# Side-chain swaps in a minibinder against a PemK/MazF family toxin

A tyrosine on one of the target's helices is the landmark of this site, offering both an aromatic face and a hydroxyl. Nearby lie nonpolar strand residues and loops bearing acidic side chains. The target is a type II toxin-antitoxin system PemK/MazF family toxin from Companilactobacillus, possibly just one domain of it.

Target sequence: MQNQIIGVKFLNSESYEDLIDNPWENLVSGKQYSYFSRGFKVKVNDLVIVPNSGYNDLPVVPAIVSEINLSEGISKTTRPILAVITPEQIIDQERQAYGIHKEIANRELIYKQLNKAYDEALKMEQIQLMAKTNPTIAALLNELQKQDDILEKHRALPKTQITRAIDLHQS

Starting binder, a helical protein of 69 residues: MSEIERILERVMKEFGVMISKAELVFSLLVRAFPDPDDLERFVEEYFREAYSKYKEIFLEAVREYKRRQ

Predicted structure:
């Protein structure tokens, strides 16, 4: 792409979140300024980083491309753009970050479910151990098993693989 | 607040530029230059000598960013 002249408008927002949350045309106002594209392939509504000449300000600032293929506006002071960021780049990068956060949250949820199952299995194992020396606990545990057996016959529930979950966690 | 944000707060103290503006610019530079070595070269090249404290602060922020990669 040749060194074309483009028009840009400076952002009137200082918030990165505004770029995610708003149409970029709503984040600019004011005068259009001319820059050289310097071989970058740009389109209207791309974000560009440009040199800033203002005293007491950052040496580079962001702007939004408002017009391409200008035939005028070249001067000895016309500056080039320094970088380009497309709306698609920001959306894709935020999508990737969101996907990673969702995957981390899903993994944490699964681990909490596994840990709960492990704790219930460990509690039952401790109760069974106590039942070896405590006749009252043994009687109650037997009565609970009888009730579970009765309920299983009525519902035909799939058996739980709690022992397998314990083995996986302990391994 | 990230350590990068804390580094960039010094821009406000030294130059009166709002930290939100410095943070926006840094975030956009990171996205424009996905390779942190390219980002470092960009800051070295385009932050003018007359604004050497801007350059110093942004290079420190880039180095912190690289450390986290």
């Amino acid at each position: 792409m040749q060194n074309q002249i483009i028009g840009v408008k400076f952002l009137n927002s200082e918030s990165y979140e505004d770029l995610i949350d708003n149409p970029w045309e709503n984040l600019v106002s004011g005068k259009q300024y001319s820059y050289f594209s310097r071989g970058f392939k740009v389109k209207v509504n791309d974000l560009v980083i440009v040199p800033n000449s203002g005293y007491n300000d950052l040496p580079v600032v962001p702007a939004i491309v408002s017009e391409i293929n200008l035939s005028e506006g070249i001067s000895k002071t016309t500056r080039p753009i320094l970088a380009v960021i497309t709306p698609e780049q920001i959306i894709d990068q935020e999508r990737q970050a969101y996907g990673i956060h969702k995957e981390i949250a899903n993994r944490e949820l699964i681990y909490k479910q596994l840990n709960k199952a492990y704790d219930e299995a460990l509690k039952m194992e401790q109760i069974q151990l106590m039942a070896k020396t405590n006749p009252t606990i043994a009687a109650l545990l037997n009565e609970l098993q009888k009730q579970d057996d009765i309920l299983e016959k009525h519902r035909a529930l799939p058996k739980t693989q709690i022992t397998r979950a314990i083995d996986l966690h302990q391994s | 607040m990230s350590e990068i944000e804390r580094i960039l707060e010094r821009v406000m103290k030294e130059f009166g530029v709002m930290i939100s503006k410095a943070e926006l610019v840094f975030s956009l530079l990171v996205r424009a230059f996905p390779d942190p070595d390219d980002l470092e070269r960009f800051v070295e090249e385009y932050f003018r000598e007359a604004y050497s404290k801007y350059k110093e602060i942004f290079l420190e922020a880039v180095r912190e960013y690289k450390r986290r990669q």

All structures and effects on binding described here are computed, and none comes from a laboratory test.

The binder's second helix runs from the target's Glu14 and Leu58, past the landmark Tyr16, to its Ile85. Every swap is in the binder, and each variant is compared with its parent, the best design up to that point.

## Arginine in place of Ser20 and Ala22, tyrosine in place of Phe42

Versus the parent, this variant is predicted to bind far worse. It has no reliable pose, so only the old contacts can guide us: Ser20 hydrogen-bonds to target Glu14, Ala22 grazes target Leu58, and Phe42 rests on target Leu82. Any of the larger replacements might crowd the interface.

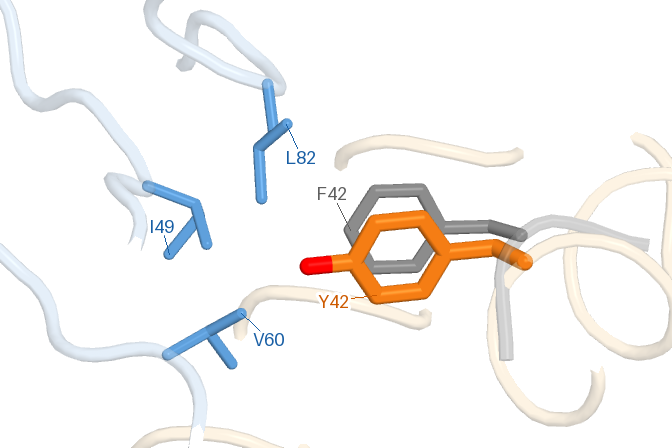
Tyrosine in place of Phe42 near target Ile49, Val60 and Leu82, with the old side chain gray, the new one orange and target residues blue. Only one of the repeated predictions is pictured each time, with dashes for its possible hydrogen bonds; the text goes by what most predictions agree on, which may be fewer bonds.

## Asparagine in place of Lys21, tyrosine in place of Leu24 and Phe47, methionine in place of Tyr51

Carrying these swaps, the binder is expected to bind worse than its parent. Asn21 loses lysine's salt bridge to target Asp57 and most of its packing. Tyr24 reaches more of the surface around target Tyr16, but Tyr47 lets go of target Val60, and Met51 finds no steady partner. The wider reach apparently does not cover the losses.

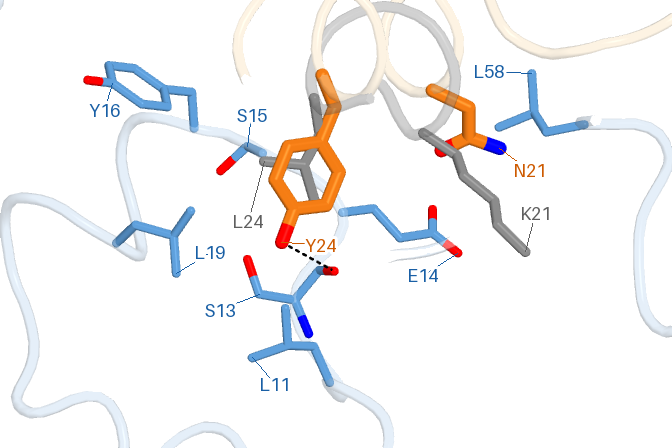
Tyrosine in place of Leu24 and asparagine in place of Lys21, near target Glu14, Tyr16 and Leu58.

## Glutamate in place of Leu24, tyrosine in place of Phe33, leucine in place of Phe42

These swaps leave the predicted hold on the target far looser. Glu24 hydrogen-bonds to target Ser13, and Tyr33 to the backbone of target Leu82, a residue Leu42 still touches. However, Lys21 loses its salt bridge. Putting a carboxylate where leucine lay against target Glu14 and Tyr16 may cost more than new hydrogen bonds repay.

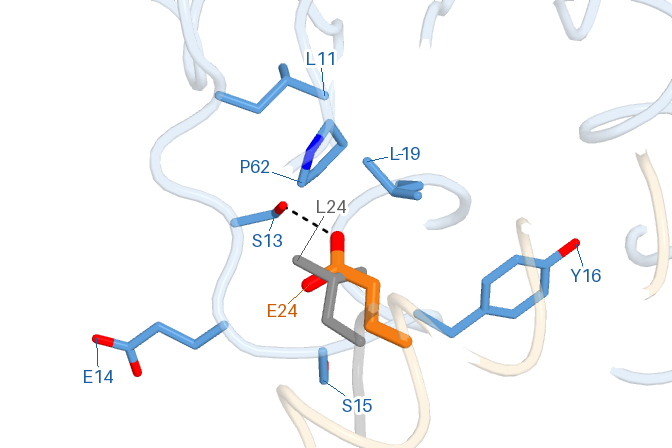
Glutamate in place of Leu24, near target Ser13, Glu14 and Tyr16.

## Isoleucine in place of Ala22 and Phe42, glutamine in place of Leu28, proline in place of Arg48

The predicted effect is much weaker binding, with no dependable pose. In the parent, Leu28 sits among the target's Tyr16, Leu47, Ile49, Pro62 and Ile85. A polar amide plausibly suits this oily pocket poorly, though the other swaps may contribute.

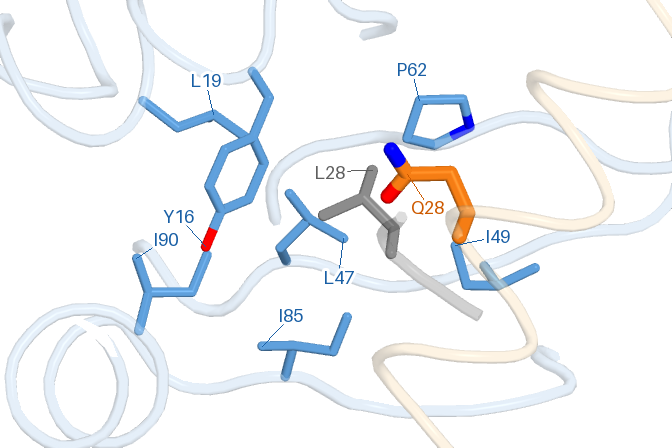
Glutamine in place of Leu28, laid onto the parent's pose among target Tyr16, Leu47, Ile49, Pro62 and Ile85.

## Aspartate in place of Met18, methionine in place of Lys21, glutamine in place of Tyr46, lysine in place of Ala50

The thing to know about this set is that it strengthens the modelled interaction, so the variant becomes the parent. Met21 keeps lysine's packing on target Glu14 without the salt bridge. Gln46 touches target Val60 as well as Leu82, and the unchanged Tyr51 settles onto target Leu58. Lys50 has no steady contact, while Asp18 sits near the like charge of target Glu14. Better packing may outweigh the poorer electrostatics, but no single swap can be credited.

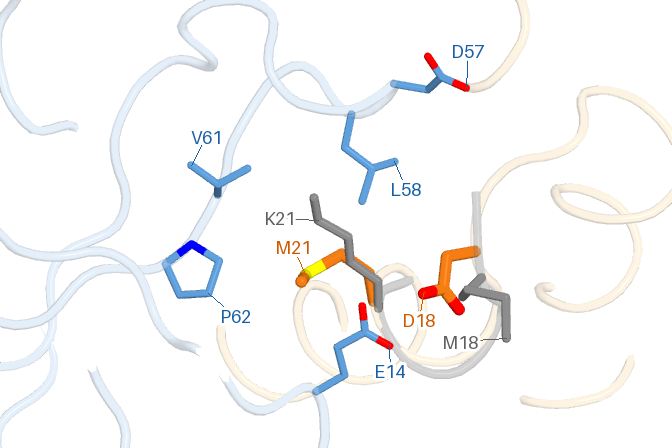
Methionine in place of Lys21 and aspartate in place of Met18, near target Glu14, Asp57 and Leu58.

## Threonine in place of Val17, isoleucine in place of Val25, tyrosine in place of Phe33, methionine in place of Phe58

Bearing these swaps, the binder is predicted to bind far less strongly. Thr17 stays on target Leu58, but Ile25 shifts from it to target Val60 and Pro62, and Met58 loses it too. Tyr33 only brushes target Ala83. Individually modest changes seem to add up to a poorer fit.

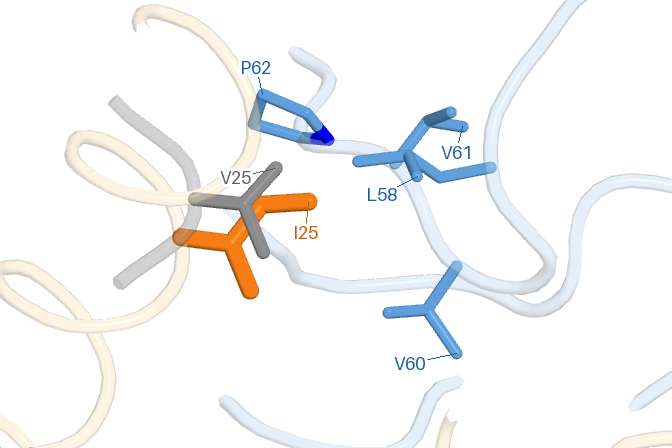
Isoleucine in place of Val25, near target Leu58, Val60 and Pro62.

## Glutamate in place of Asp18, tyrosine in place of Phe42, leucine in place of Tyr51

Against the parent, computed binding is far worse, and the pose is uncertain. Glu18 retains the negative charge. Leucine may be too small to replace the Tyr51 ring across target Asp57, Leu58 and Pro59, while Tyr42 adds a hydroxyl where phenylalanine met nonpolar target Val60 and Leu82.

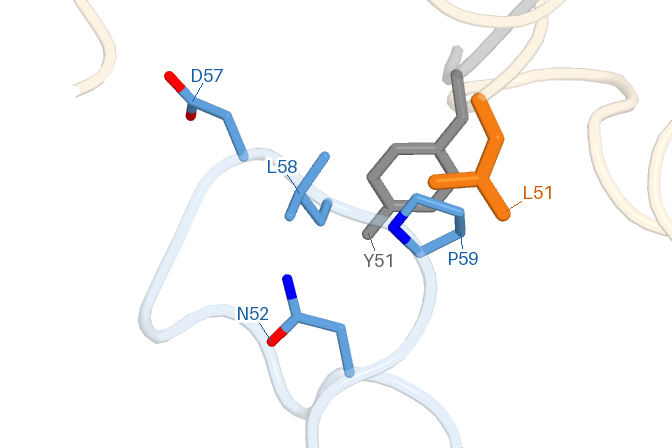
Leucine in place of Tyr51, laid onto the parent's pose beside target Asp57, Leu58 and Pro59.

## Asparagine in place of Ile19, lysine in place of Ser20, methionine in place of Ser27

With these swaps, the binder is expected to bind better, and all three are carried forward. Lys20 and Met27 keep the serines' partners, target Glu14 and Tyr16 respectively, but offer longer side chains for packing. Asn19 just reaches target Asp57. Elsewhere, Asp18 is no longer close to target Glu14, Met21 gains target Pro62, and Ala22 and Phe47 gain target Leu58. The benefit may be shared among these adjustments.

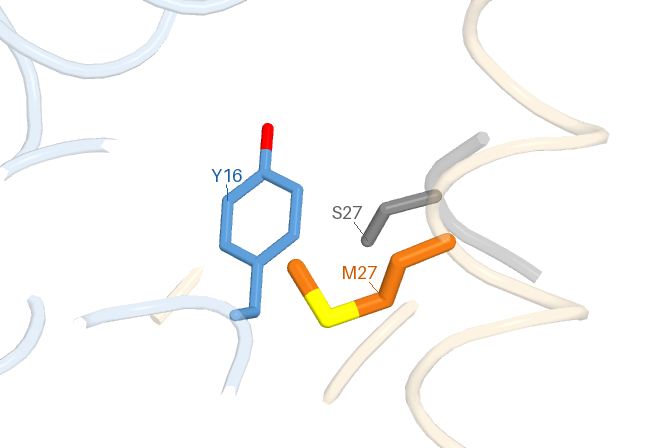
Methionine in place of Ser27 beside target Tyr16, with the old binder laid onto the new pose.

## Lysine in place of Ser2, asparagine in place of Val25, proline in place of Phe47

This combination greatly loosens the modelled hold. Position 2 stays off the interface. Asn25 trades packing on target Leu58 for a hydrogen bond to the backbone of target Val60, and Pro47 loses the ring's contacts with target Leu58 and Pro59. The hydrogen bond seems a poor exchange for that nonpolar cover.

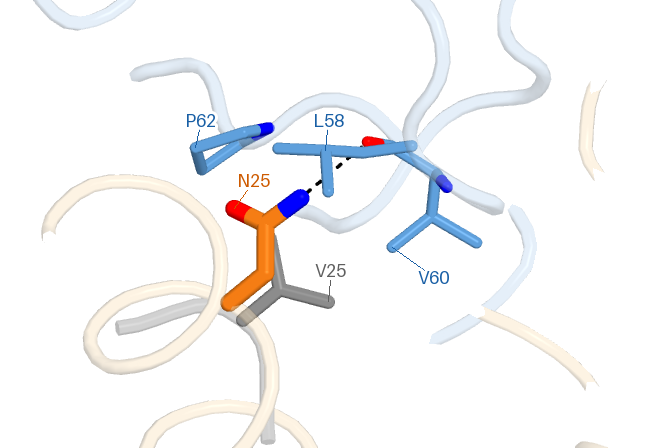
Asparagine in place of Val25, near target Leu58, Val60 and Pro62.

## Glutamate in place of Arg6, alanine in place of Leu24, leucine in place of Arg31

The expected effect is weaker binding. Position 6 has no steady partner, and Ala24 keeps target Tyr16 but loses Glu14. Arg31 hydrogen-bonds to target Tyr16 and Gln93 and forms a salt bridge with target Glu94. Leucine packs there and makes a backbone hydrogen bond to target Gln89, but cannot reproduce arginine's polar network, which may explain part of the loss.

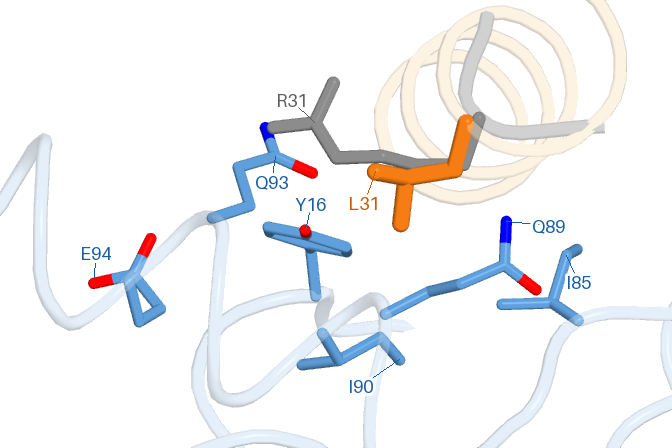
Leucine in place of Arg31, near target Tyr16, Ile85, Gln93 and Glu94.

## Alanine in place of Leu8, lysine in place of Glu9, arginine in place of Lys66

These swaps strengthen the predicted interaction and pass into the next parent. All lie in the first or last helix, without steady target contact before or after. Elsewhere, Arg31, Gln46 and Phe58 gain packing on target Gln93, Val60 and Leu58 respectively. The effect is presumably indirect, and the contacts do not reveal its cause.

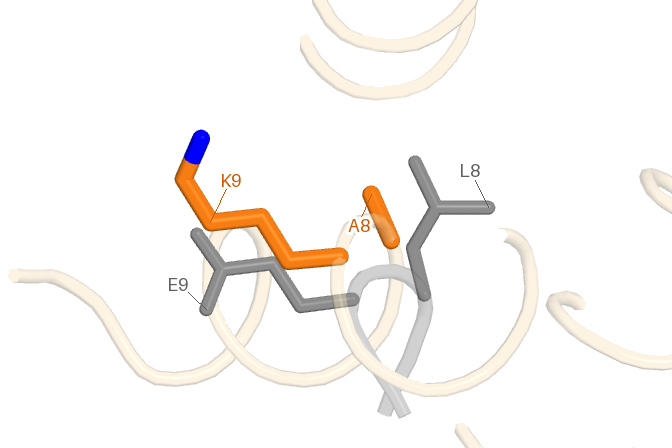
Alanine in place of Leu8 and lysine in place of Glu9, with no target residue near enough to draw.

## Phenylalanine in place of Met27 and Tyr54, tyrosine in place of Gln46

So altered, the binder is predicted to bind less strongly. Both phenylalanines keep their predecessors' partners. Restoring Tyr46 moves that position from target Val60 to Leu82, and the binder's Phe58 slips off target Leu58. These small shifts explain the result only weakly.

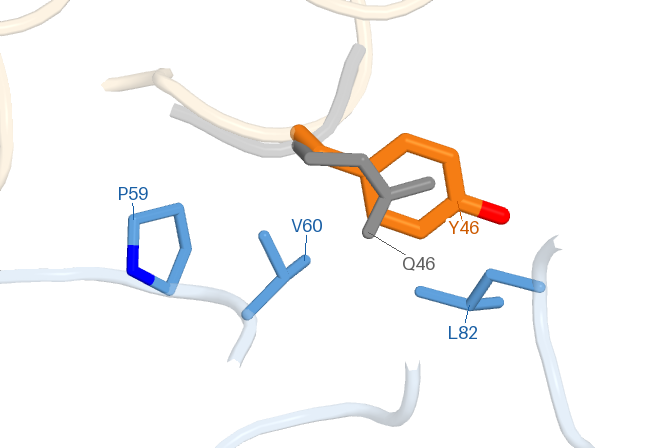
Tyrosine in place of Gln46, near target Pro59, Val60 and Leu82.

## Alanine in place of Leu24 and Leu28, methionine in place of Phe33, lysine in place of Tyr54

Compared with the parent, modelled binding is far worse. Ala24 hardly reaches target Glu14 and Tyr16, Ala28 touches only target Ile49, and Met33 nearly loses target Ala83. Lys54 gains a salt bridge to target Asp57 but gives up Leu58. Shortening both leucines probably leaves the core of the interface underfilled.

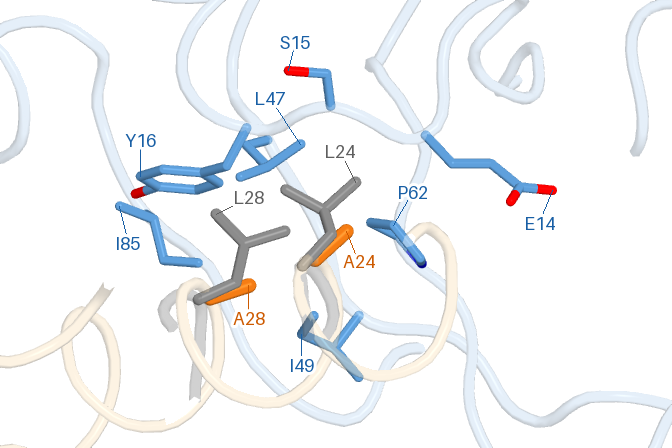
Alanine in place of Leu28 and Leu24, near target Tyr16, Leu47, Ile49 and Ile85.

## Isoleucine in place of Leu29, glutamate in place of Gln46, leucine in place of Phe47, phenylalanine in place of Tyr54

Carrying this set, the binder is expected to bind far worse. Ile29 moves from target Ile49 to Val60, while Glu46 leaves that valine for a salt bridge with target Arg38. Phe54 slides toward target Pro59. Leu47, Ala22 and Val25 of the binder all lose target Leu58, an uncovering that may outweigh the new charge pair.

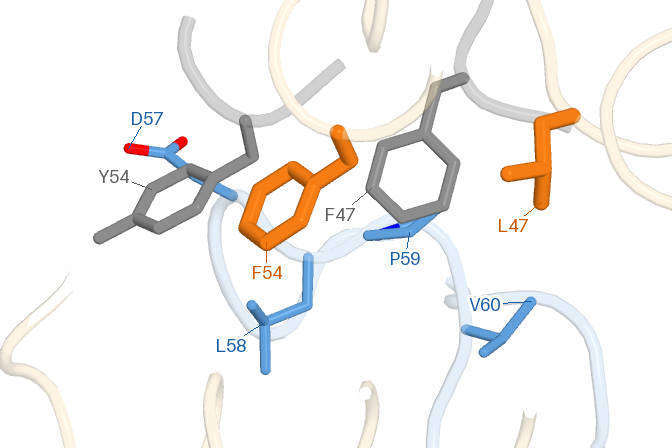
Phenylalanine in place of Tyr54 and leucine in place of Phe47, along target Asp57, Leu58, Pro59 and Val60.

## Tryptophan in place of Ala22 and Tyr51, tyrosine in place of Leu28

These swaps leave the computed hold much looser. Trp22 stays on target Leu58, and Trp51 adds a hydrogen bond to that residue's backbone. Tyr28 reaches target Leu11 and Leu19 but loses Ile85, while Met21 leaves target Glu14 and Pro62. The bulky rings may disturb the seating of the helix.

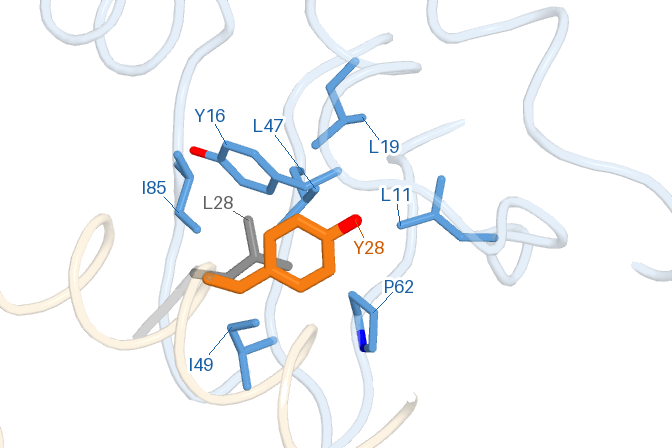
Tyrosine in place of Leu28, among target Leu11, Tyr16, Leu19, Leu47 and Pro62.

## Tryptophan in place of Val25, isoleucine in place of Leu28 and Phe42

The predicted result is far weaker binding, without a trustworthy pose. Tryptophan may overfill valine's space against target Leu58. The isoleucines remain nonpolar but branch close to the backbone, so shape could matter as much as polarity.

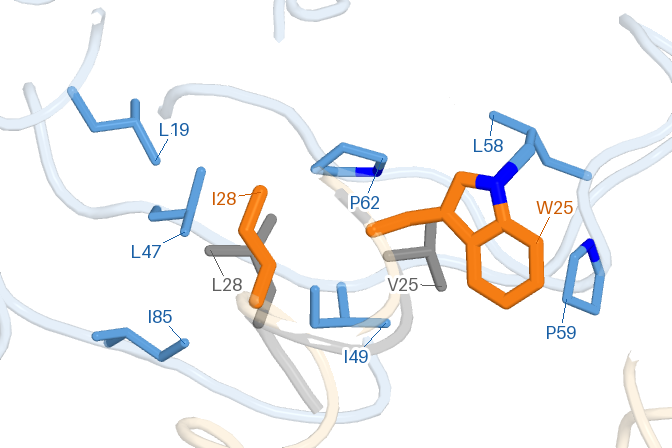
Isoleucine in place of Leu28 and tryptophan in place of Val25, near target Leu47, Ile49, Leu58 and Pro62.

## Phenylalanine in place of Met27, tyrosine in place of Phe42, methionine in place of Tyr51

This trio greatly weakens the modelled interaction. Phe27 stays on target Tyr16, but Tyr42 loses target Val60, and Met51 abandons the target's Asp57 to Pro59 stretch. Val25 and Phe58 also leave target Leu58. Every variant replacing Phe42 or Tyr51 fares worse, suggesting that these particular rings fit, though neither is changed alone.

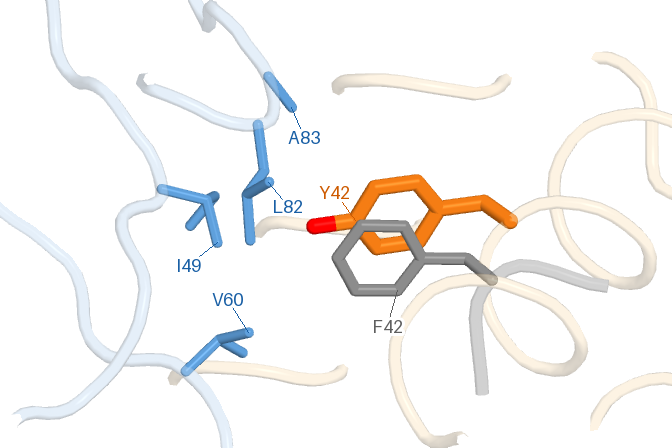
Tyrosine in place of Phe42, near target Ile49, Val60, Leu82 and Ala83.

## Valine in place of Leu29, glutamate in place of Ala32, alanine in place of Gln46, glutamine in place of Phe58

Bearing these swaps, the binder is expected to bind far less strongly. Glu32 keeps target Ile85 and adds hydrogen bonds to target Thr86. However, Val29 and Ala46 scarcely reach target Ile49 and Val60, and Gln58 loses target Leu58. Again, polar gains appear not to repay lost packing.

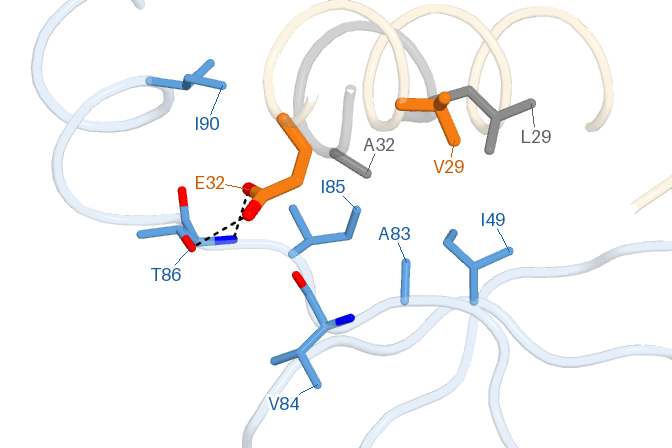
Glutamate in place of Ala32 and valine in place of Leu29, near target Ile49, Ile85 and Thr86.

## What this target wants from a binder

The best design is the variant that introduces Ala8, Lys9 and Arg66, inheriting Asp18, Asn19, Lys20, Met21, Met27, Gln46 and Lys50. It is predicted to bind far better than the start, with a confidently modelled interface.

Final sequence: MSEIERIAKRVMKEFGVDNKMAELVFMLLVRAFPDPDDLERFVEEQFREKYSKYKEIFLEAVREYRRRQ

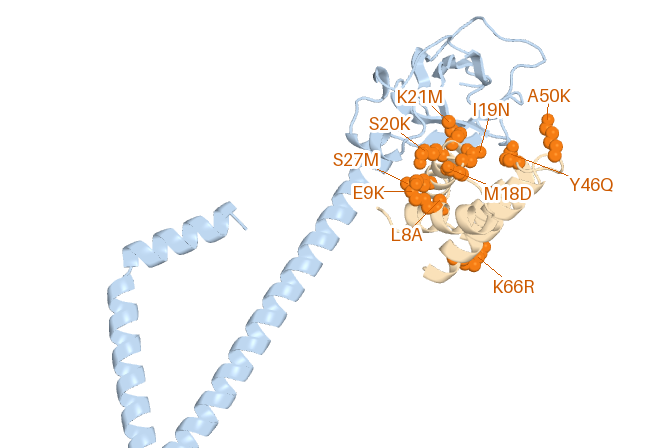
The final complex, with the target pale blue, the binder pale orange and side chains that differ from the start as orange spheres.

Because the swaps come in groups, preferences at single positions are inferences. The predictions favor a well-fitted nonpolar second helix: Leu28 in the pocket beside target Tyr16, Leu24 and Met27 against that ring, compact Ala22 and Val25 on target Leu58, and Leu29 on target Ile49. They favor the long side chains of Lys20 and Met21 by target Glu14, and Arg31 to bridge target Tyr16, Gln93 and Glu94.

Beyond that helix, they favor the binder's Phe47, Tyr51, Tyr54 and Phe58 around target Leu58, Phe42 and Gln46 on target Val60, and Phe33 on target Ala83. They disfavor shrinking, enlarging or reshaping the core side chains, and giving up nonpolar packing to gain an isolated hydrogen bond or salt bridge.